Client: The target is bacterial peptide deformylase: MAIRTIISDPDDRIVRGKAKRVARIDDSIRRLFDDMIDTMRHAPGVGLAAPQIGVPLRVIVVEYEGVLHTVVNPEIVKSQGTETDDEGCLSVPNWQGPVTRATSLVVKGRDRDGAEVRIRADGWLARIFQHECDHLDGTLFIDRVQNRADIHWVDPDEDDDDEPGGTRRRRVRRRIRSSAAVSQAVQSET

The starting design is a 63-residue minibinder: GIQFKLHQKIWFFLKRQGVSDDSKELTELTSEVMKNIKKKYGVKSDKEALKYFKKLEKKLEKQ

Computed backbone of the complex, before any changes:
Amino acid sequence: MAIRTIISDPDDRIVRGKAKRVARIDDSIRRLFDDMIDTMRHAPGVGLAAPQIGVPLRVIVVEYEGVLHTVVNPEIVKSQGTETDDEGCLSVPNWQGPVTRATSLVVKGRDRDGAEVRIRADGWLARIFQHECDHLDGTLFIDRVQNRADIHWVDPDEDDDDEPGGTRRRRVRRRIRSSAAVSQAVQSET
Amino acid sequence: GIQFKLHQKIWFFLKRQGVSDDSKELTELTSEVMKNIKKKYGVKSDKEALKYFKKLEKKLEKQ
């Protein structure tokens, strides 16, 4: 398993190219999935397409709400609805913009073992699949932002601490053992 | 490789807090926190959930 370098050049030939269909799902494809999963989780992201690590194959991984999807030759069918929300991309670091996507769809393809899969996706999961499938045709989210002035910079160390007049502060550190502790703190705020 | 601001902020917050050094565990916890925020405040939008998380982050960092 390896953390692969994610291509961050929006003009890269492989990122902008059309990925090839996978004819046979073998151990090399399974190893590719393992690398993609490790790379996505480390980045971090909730989706990754093989062209983003320099592999021009129609292979995607998606992980959302504790469910991991490994899809070969994915195809979006039965898309319905529209919603606009901000997206970013591991290949366009620190930029985000509003993208309109279908809110409901089905993804067809094959899993890492070659079995046919049919995944119903709605809401964010639908958005994730559309974003990753776009990569297979060389489309970046910045291509889909209607008004390019709405593409905006997102500071990784953001943003309330960067208010005018603010200075870098030492942060009081506290260990949080689980999301339950975060949820309890959320309940005490209004 | 899609990213959301909410997912990134939660993931890096949990990492800074020392919850885990394992990327798989951080991803799983991040998903759980996102789900809990959306459920508690009855929101489906990342943008709205992000507002609530920012308030929580400030509170927890001051403790």

Where does it sit?

Consultant: Its N-terminus enters a target pocket lined by Gln52, Leu90, His131, Glu132 and His135, while its helices meet Pro44, Trp124 and the stretch from Ile176 to Glu189. All structures and binding effects here are computed predictions, not experimental measurements.

Client: Weaker or stronger: the binder with K5S and N36E?

Consultant: Much weaker, by prediction. Binder Lys5 starts out salt-bridged to target Glu158 and Asp159, and binder Asn36 hydrogen-bonds to Ser183. Serine cannot keep those bridges, but with no reliable placement for this design, neither mutation can be singled out.

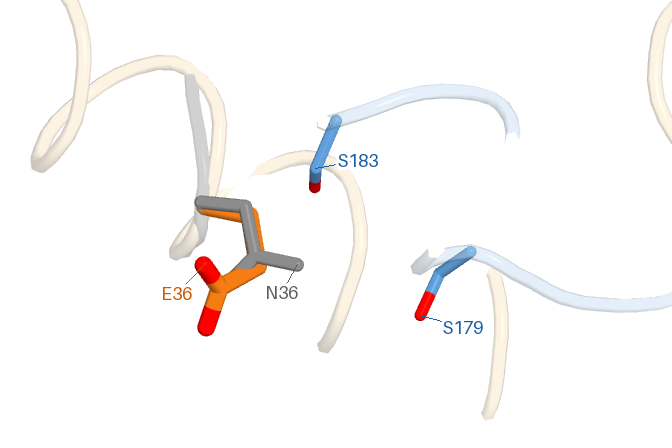
N36E overlaid on the earlier pose near Ser183, with the old side chain gray, the new orange and target residues blue. Each close-up shows one of several predicted models, with close polar atoms joined by dashes; some don't hold up in repeat predictions, and the text doesn't count them.

Client: Do R16V and L60V reduce the starting design's affinity?

Consultant: Yes, predicted affinity decreases. Binder residue 16 loses its backbone hydrogen bond to target Arg173, and the shorter Val60 keeps Ile176 but no longer reaches Ala185. The binder's second helix also loses contacts, despite gains at target Trp124.

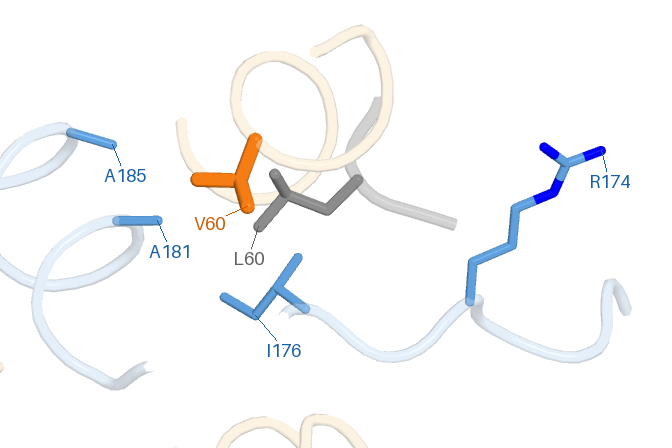
L60V beside target Ile176 and Ala185.

Client: Do I2Y and Q3E favour binding or disfavour it?

Consultant: They strongly disfavour it in the model, leaving no dependable pose. Binder Ile2 normally nestles against target Ile128 and His131, and Gln3 against Gly88 to Leu90. An aromatic ring or a negative charge may fit poorly in such close quarters.

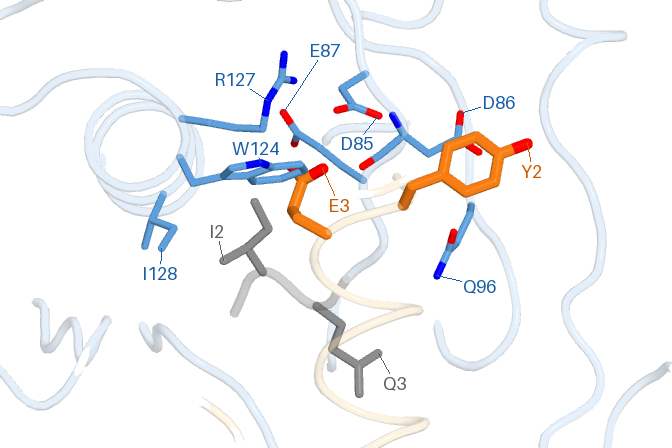
I2Y and Q3E overlaid on the earlier pose near target Glu87, Trp124 and Ile128.

Client: In what direction, if any, would G18Y and L29D move binding?

Consultant: Sharply downward, the prediction says, with no trustworthy pose. Binder Gly18 and Leu29 only graze target Arg175 and Ser179, so contacts explain little. Replacing a loop glycine or charging a hydrophobic helix position might disturb the binder's fold.

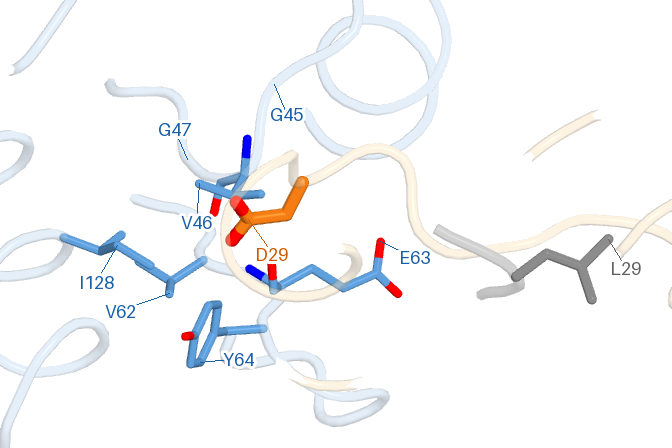
L29D overlaid on the earlier pose, with target Val46, Glu63 and Tyr64.

Client: Rate G1M and D46E as modifications to binding.

Consultant: Beneficial, by prediction, and this becomes the working design. Binder Met1 keeps glycine's backbone hydrogen bonds and fills a largely hydrophobic pocket including target Ile6, Met40, Leu48 and Leu90. That suits an enzyme that removes formyl groups from N-terminal methionine. Binder Glu46 stays against Trp124 and adds a hydrogen bond to Tyr64, so either mutation could contribute.

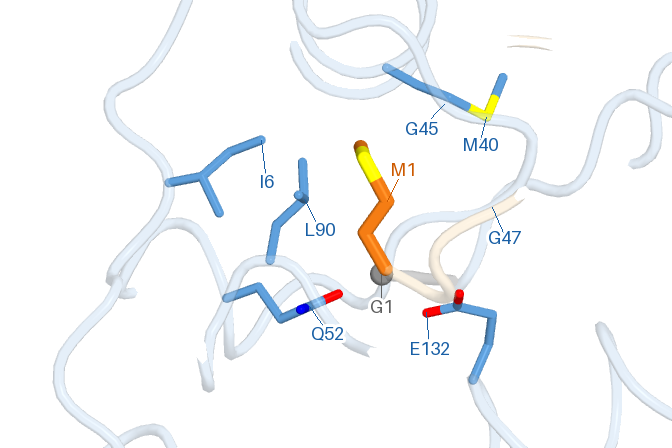
G1M among target Ile6, Met40 and Leu90.

Client: Can you tell me how binding shifts, if at all, with L29T and I37N?

Consultant: Predicted binding shifts far downward. Binder residues 29 and 37 still touch target Ser179 and Val186, but both become polar. Asparagine is plausibly a poorer partner than isoleucine for the valine.

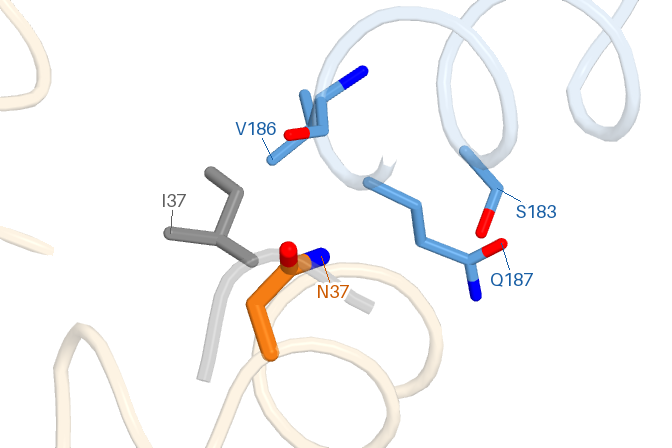
I37N beside target Val186.

Client: Weaker or stronger with F4W and L29I?

Consultant: Weaker, as modelled. Binder Trp4 meets the same target residues as phenylalanine, Val46, Tyr64 and Trp124, and Ile29 still meets Ser179. Binder Leu56 slips off Ala185, but the contacts offer no clear explanation.

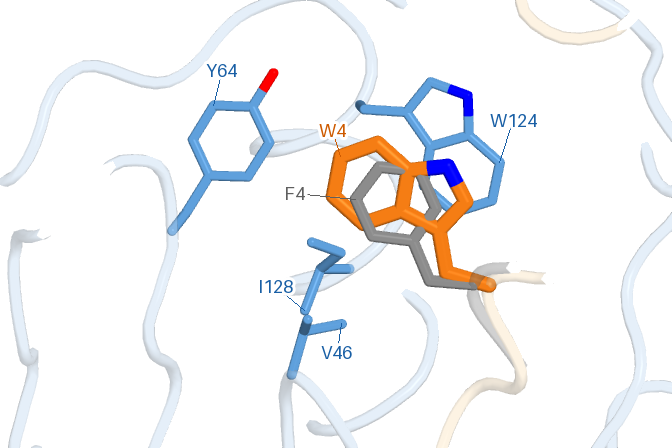
F4W among target Val46, Tyr64 and Trp124.

Client: Do E46H, L56K and K62R reduce affinity?

Consultant: Yes, computed affinity decreases. Binder His46 hydrogen-bonds to target Trp124 instead of Tyr64. Lys56 gives up Ala185 and touches Glu189, putting a charge on a partly hydrophobic patch, while Arg62 only brushes Arg170. Either of the first two changes could be costly.

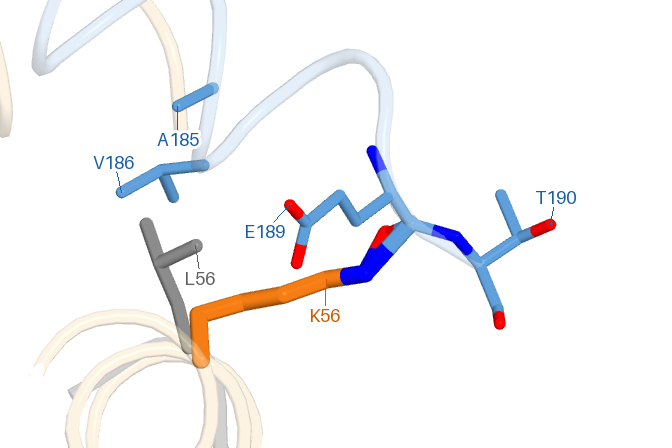
L56K near target Ala185, Val186 and Glu189.

Client: Do V33M and E46D favour binding or disfavour it?

Consultant: Neither, the predictions suggest, so the working design stands. Binder Met33 adds target Val186 to its Val182 contact, though contacts with Ala185 disappear elsewhere. Asp46 keeps the Tyr64 hydrogen bond, so either acid seems acceptable.

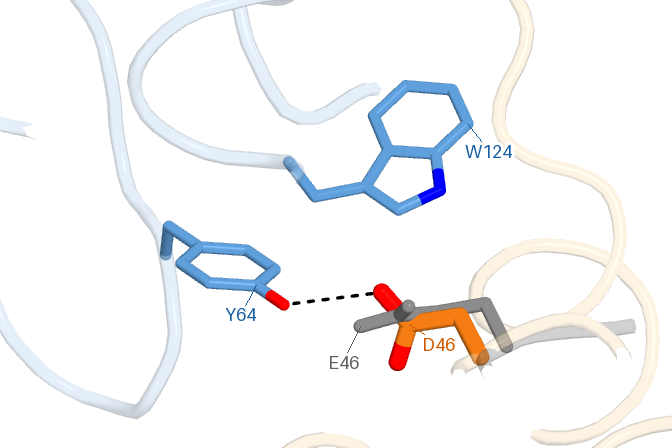
E46D beside target Tyr64 and Trp124.

Client: Which way would M1T, E46I and K54H move binding?

Consultant: Far downward in the prediction, with no credible pose. Threonine branches close to the backbone and may crowd the pocket that holds binder Met1. Ile46 cannot make the side-chain hydrogen bond to target Tyr64, while Lys54 has no steady contact to lose.

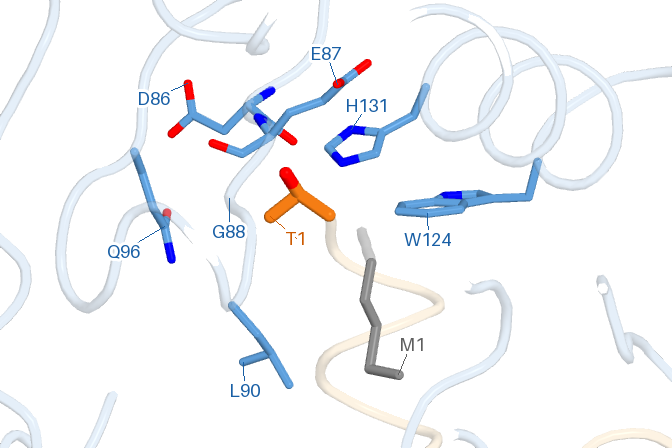
M1T overlaid on the earlier pose, with target Gly88, Leu90 and His131.

Client: How do you rate T27E and E61Y?

Consultant: Harmful, most likely, going by the model. Binder Glu27 keeps threonine's contact with target Arg41 but approaches Glu63, which may repel it. Tyr61 trades glutamate's contact with Arg173 for Arg171 and Val172.

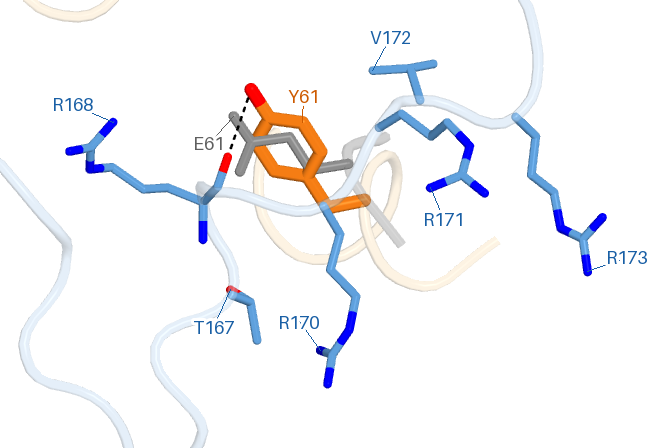
E61Y near target Arg171, Val172 and Arg173.

Client: How does binding shift, if at all, with Q3I and F4N?

Consultant: It shifts upward in the prediction, making this the working design. Binder Ile3 keeps the backbone hydrogen bond to target Gly88 and adds packing against Cys89 and Leu90, plausibly a good setting for a hydrophobic side chain. Asn4 drops Tyr64 but retains Val46 and Trp124, so an aromatic ring appears dispensable there.

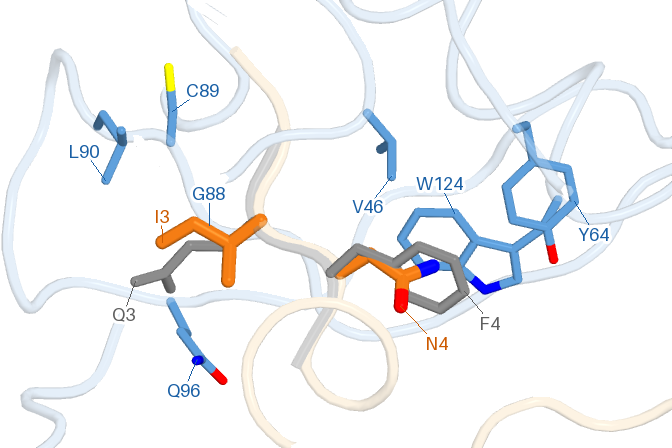
Q3I and F4N among target Val46, Cys89, Leu90 and Trp124.

Client: Weaker or stronger with T27N and Y41W?

Consultant: Predicted to be much weaker, without a reliable pose. Binder Thr27 rests on target Arg41, and binder Tyr41 only skims Val186, Glu189 and Thr190. These modest contacts don't explain so large a fall.

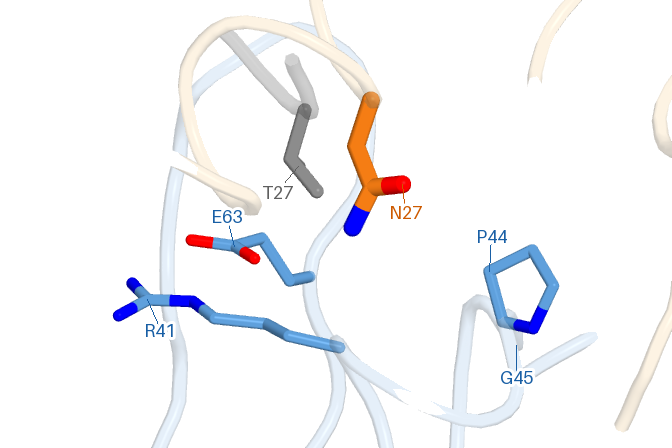
T27N near target Arg41 and Glu63.

Client: Do K9R, S23W and S31H reduce affinity?

Consultant: Yes, expected affinity drops steeply, and placement becomes uncertain. Binder Lys9 salt-bridges to target Asp160, Ser23 hydrogen-bonds to His42, and Ser31 to the Gly66 backbone. Arginine keeps the charge, so I suspect the bulky rings replacing the serines.

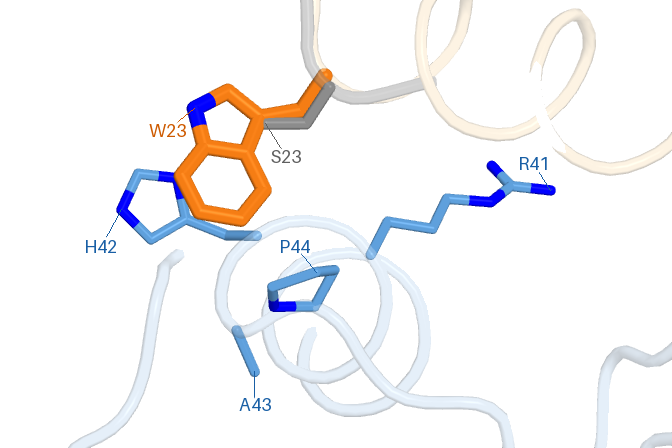
S23W overlaid on the earlier pose near target Arg41 and His42.

Client: Do V19F and K40R favour binding or disfavour it?

Consultant: Neither, as computed, and they aren't kept. Binder Phe19 spreads from target Ser178 onto Ile176, Arg177 and Val182. Arg40 retains lysine's hydrogen bonds to the Val186 and Gln187 backbones and adds Glu189's, without evident benefit.

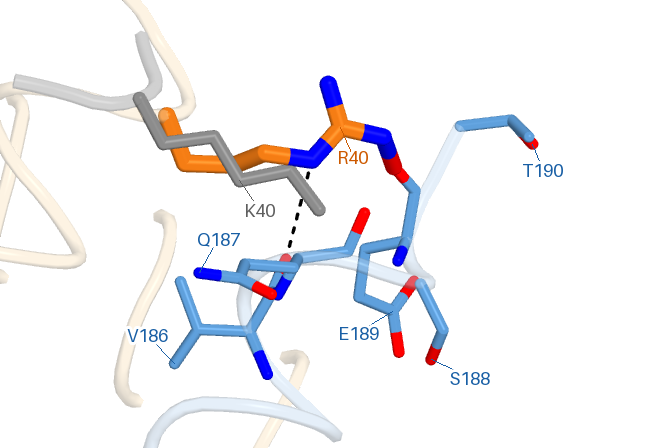
K40R beside target Val186, Gln187 and Glu189.

Client: Which way would M1G, Q8R and L56I move binding?

Consultant: Upward, by prediction, giving a new working design. Binder Gly1 loses methionine's packing but keeps its backbone hydrogen bonds, and Ile2 gains one to target Val46. Where binder Gln8 hardly touches Pro44, Arg8 meets the oppositely charged Asp159. Ile56 preserves leucine's contacts. No single mutation earns the credit, but filling the methionine pocket appears optional.

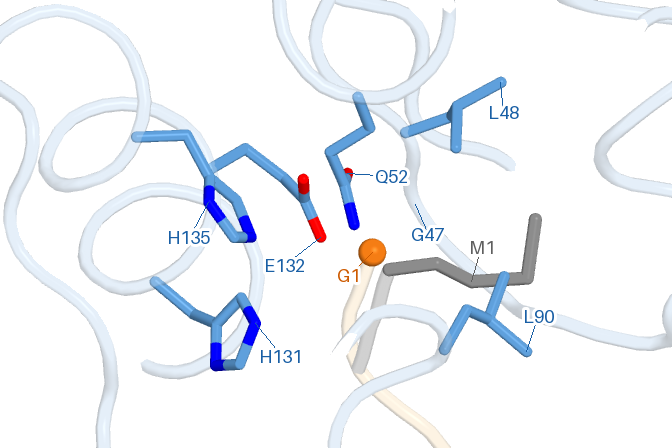
M1G among target Gln52, Leu90, Glu132 and His135.

Client: Rate I2A and V19I.

Consultant: Neutral, most likely, in the model, so neither is adopted. Binder Ala2 loses target Glu87, Trp124 and Arg127, but keeps Ile128 and His131 and adds a backbone hydrogen bond to Gly47. Ile19 extends from Ile176 to Arg177 and Ser178. Backbone bonding may offset the lost packing.

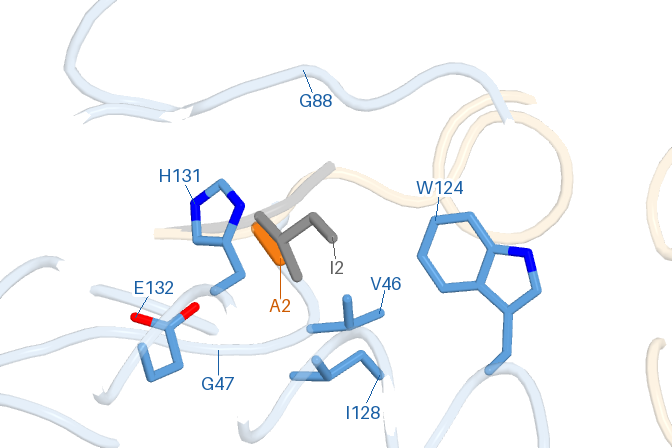
I2A near target Gly47, Ile128 and His131.

Client: And how does binding shift with V19I and K59R?

Consultant: Predicted binding doesn't appreciably shift, and the working design stays. Binder Ile19 touches just target Ile176 here, as valine does. Arg59 keeps lysine's salt bridge to Glu189 and adds hydrogen bonds to Ser188 and the Ala185 backbone, which may count for little on an exposed surface.

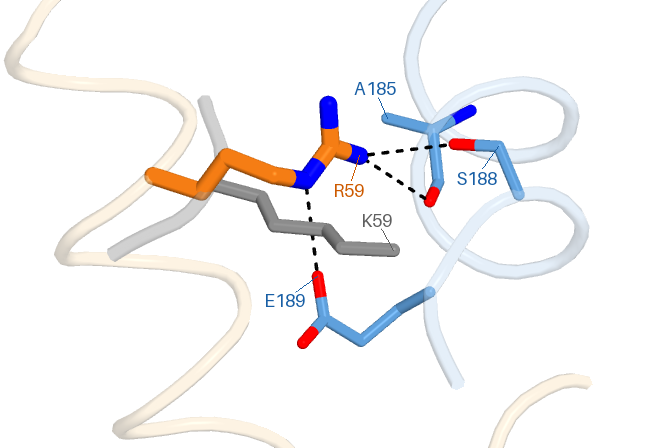
K59R beside target Ala185, Ser188 and Glu189.

Client: Which design is best overall?

Consultant: The one carrying Q3I, F4N, Q8R, D46E and L56I, with Gly1 restored. It has a confidently modelled interface and is predicted to bind far better than the start: GIINKLHRKIWFFLKRQGVSDDSKELTELTSEVMKNIKKKYGVKSEKEALKYFKKIEKKLEKQ

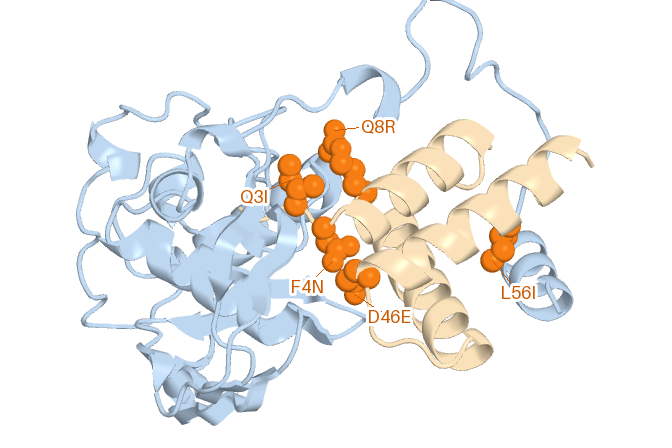
The final complex, target pale blue and binder pale orange, with side chains differing from the start as orange spheres.

Client: So what does this target want?

Consultant: The predictions favour an N-terminus whose backbone hydrogen-bonds to target Gln52, Gly88, Leu90, His131, Glu132 and His135. On the binder, that goes with glycine or methionine at position 1, isoleucine or alanine at 2, isoleucine at 3 and a side chain as modest as asparagine at 4.

Further out, they favour hydrophobic binder residues at 33, 37, 56 and 60 against target Ile176, Val182, Ala185 and Val186. They also favour an acid at 46 for Tyr64, serines at 23 and 31, and positive charges at 8 and 59 near Asp159 and Glu189.

Since mutations come in groups, the cautions are inferences. Avoid threonine at binder position 1, tyrosine at 2 with glutamate at 3, bulky replacements for the serines, and polar residues at 37 or 56. Keep Thr27 and Leu29, as every design changing either fares worse in the predictions.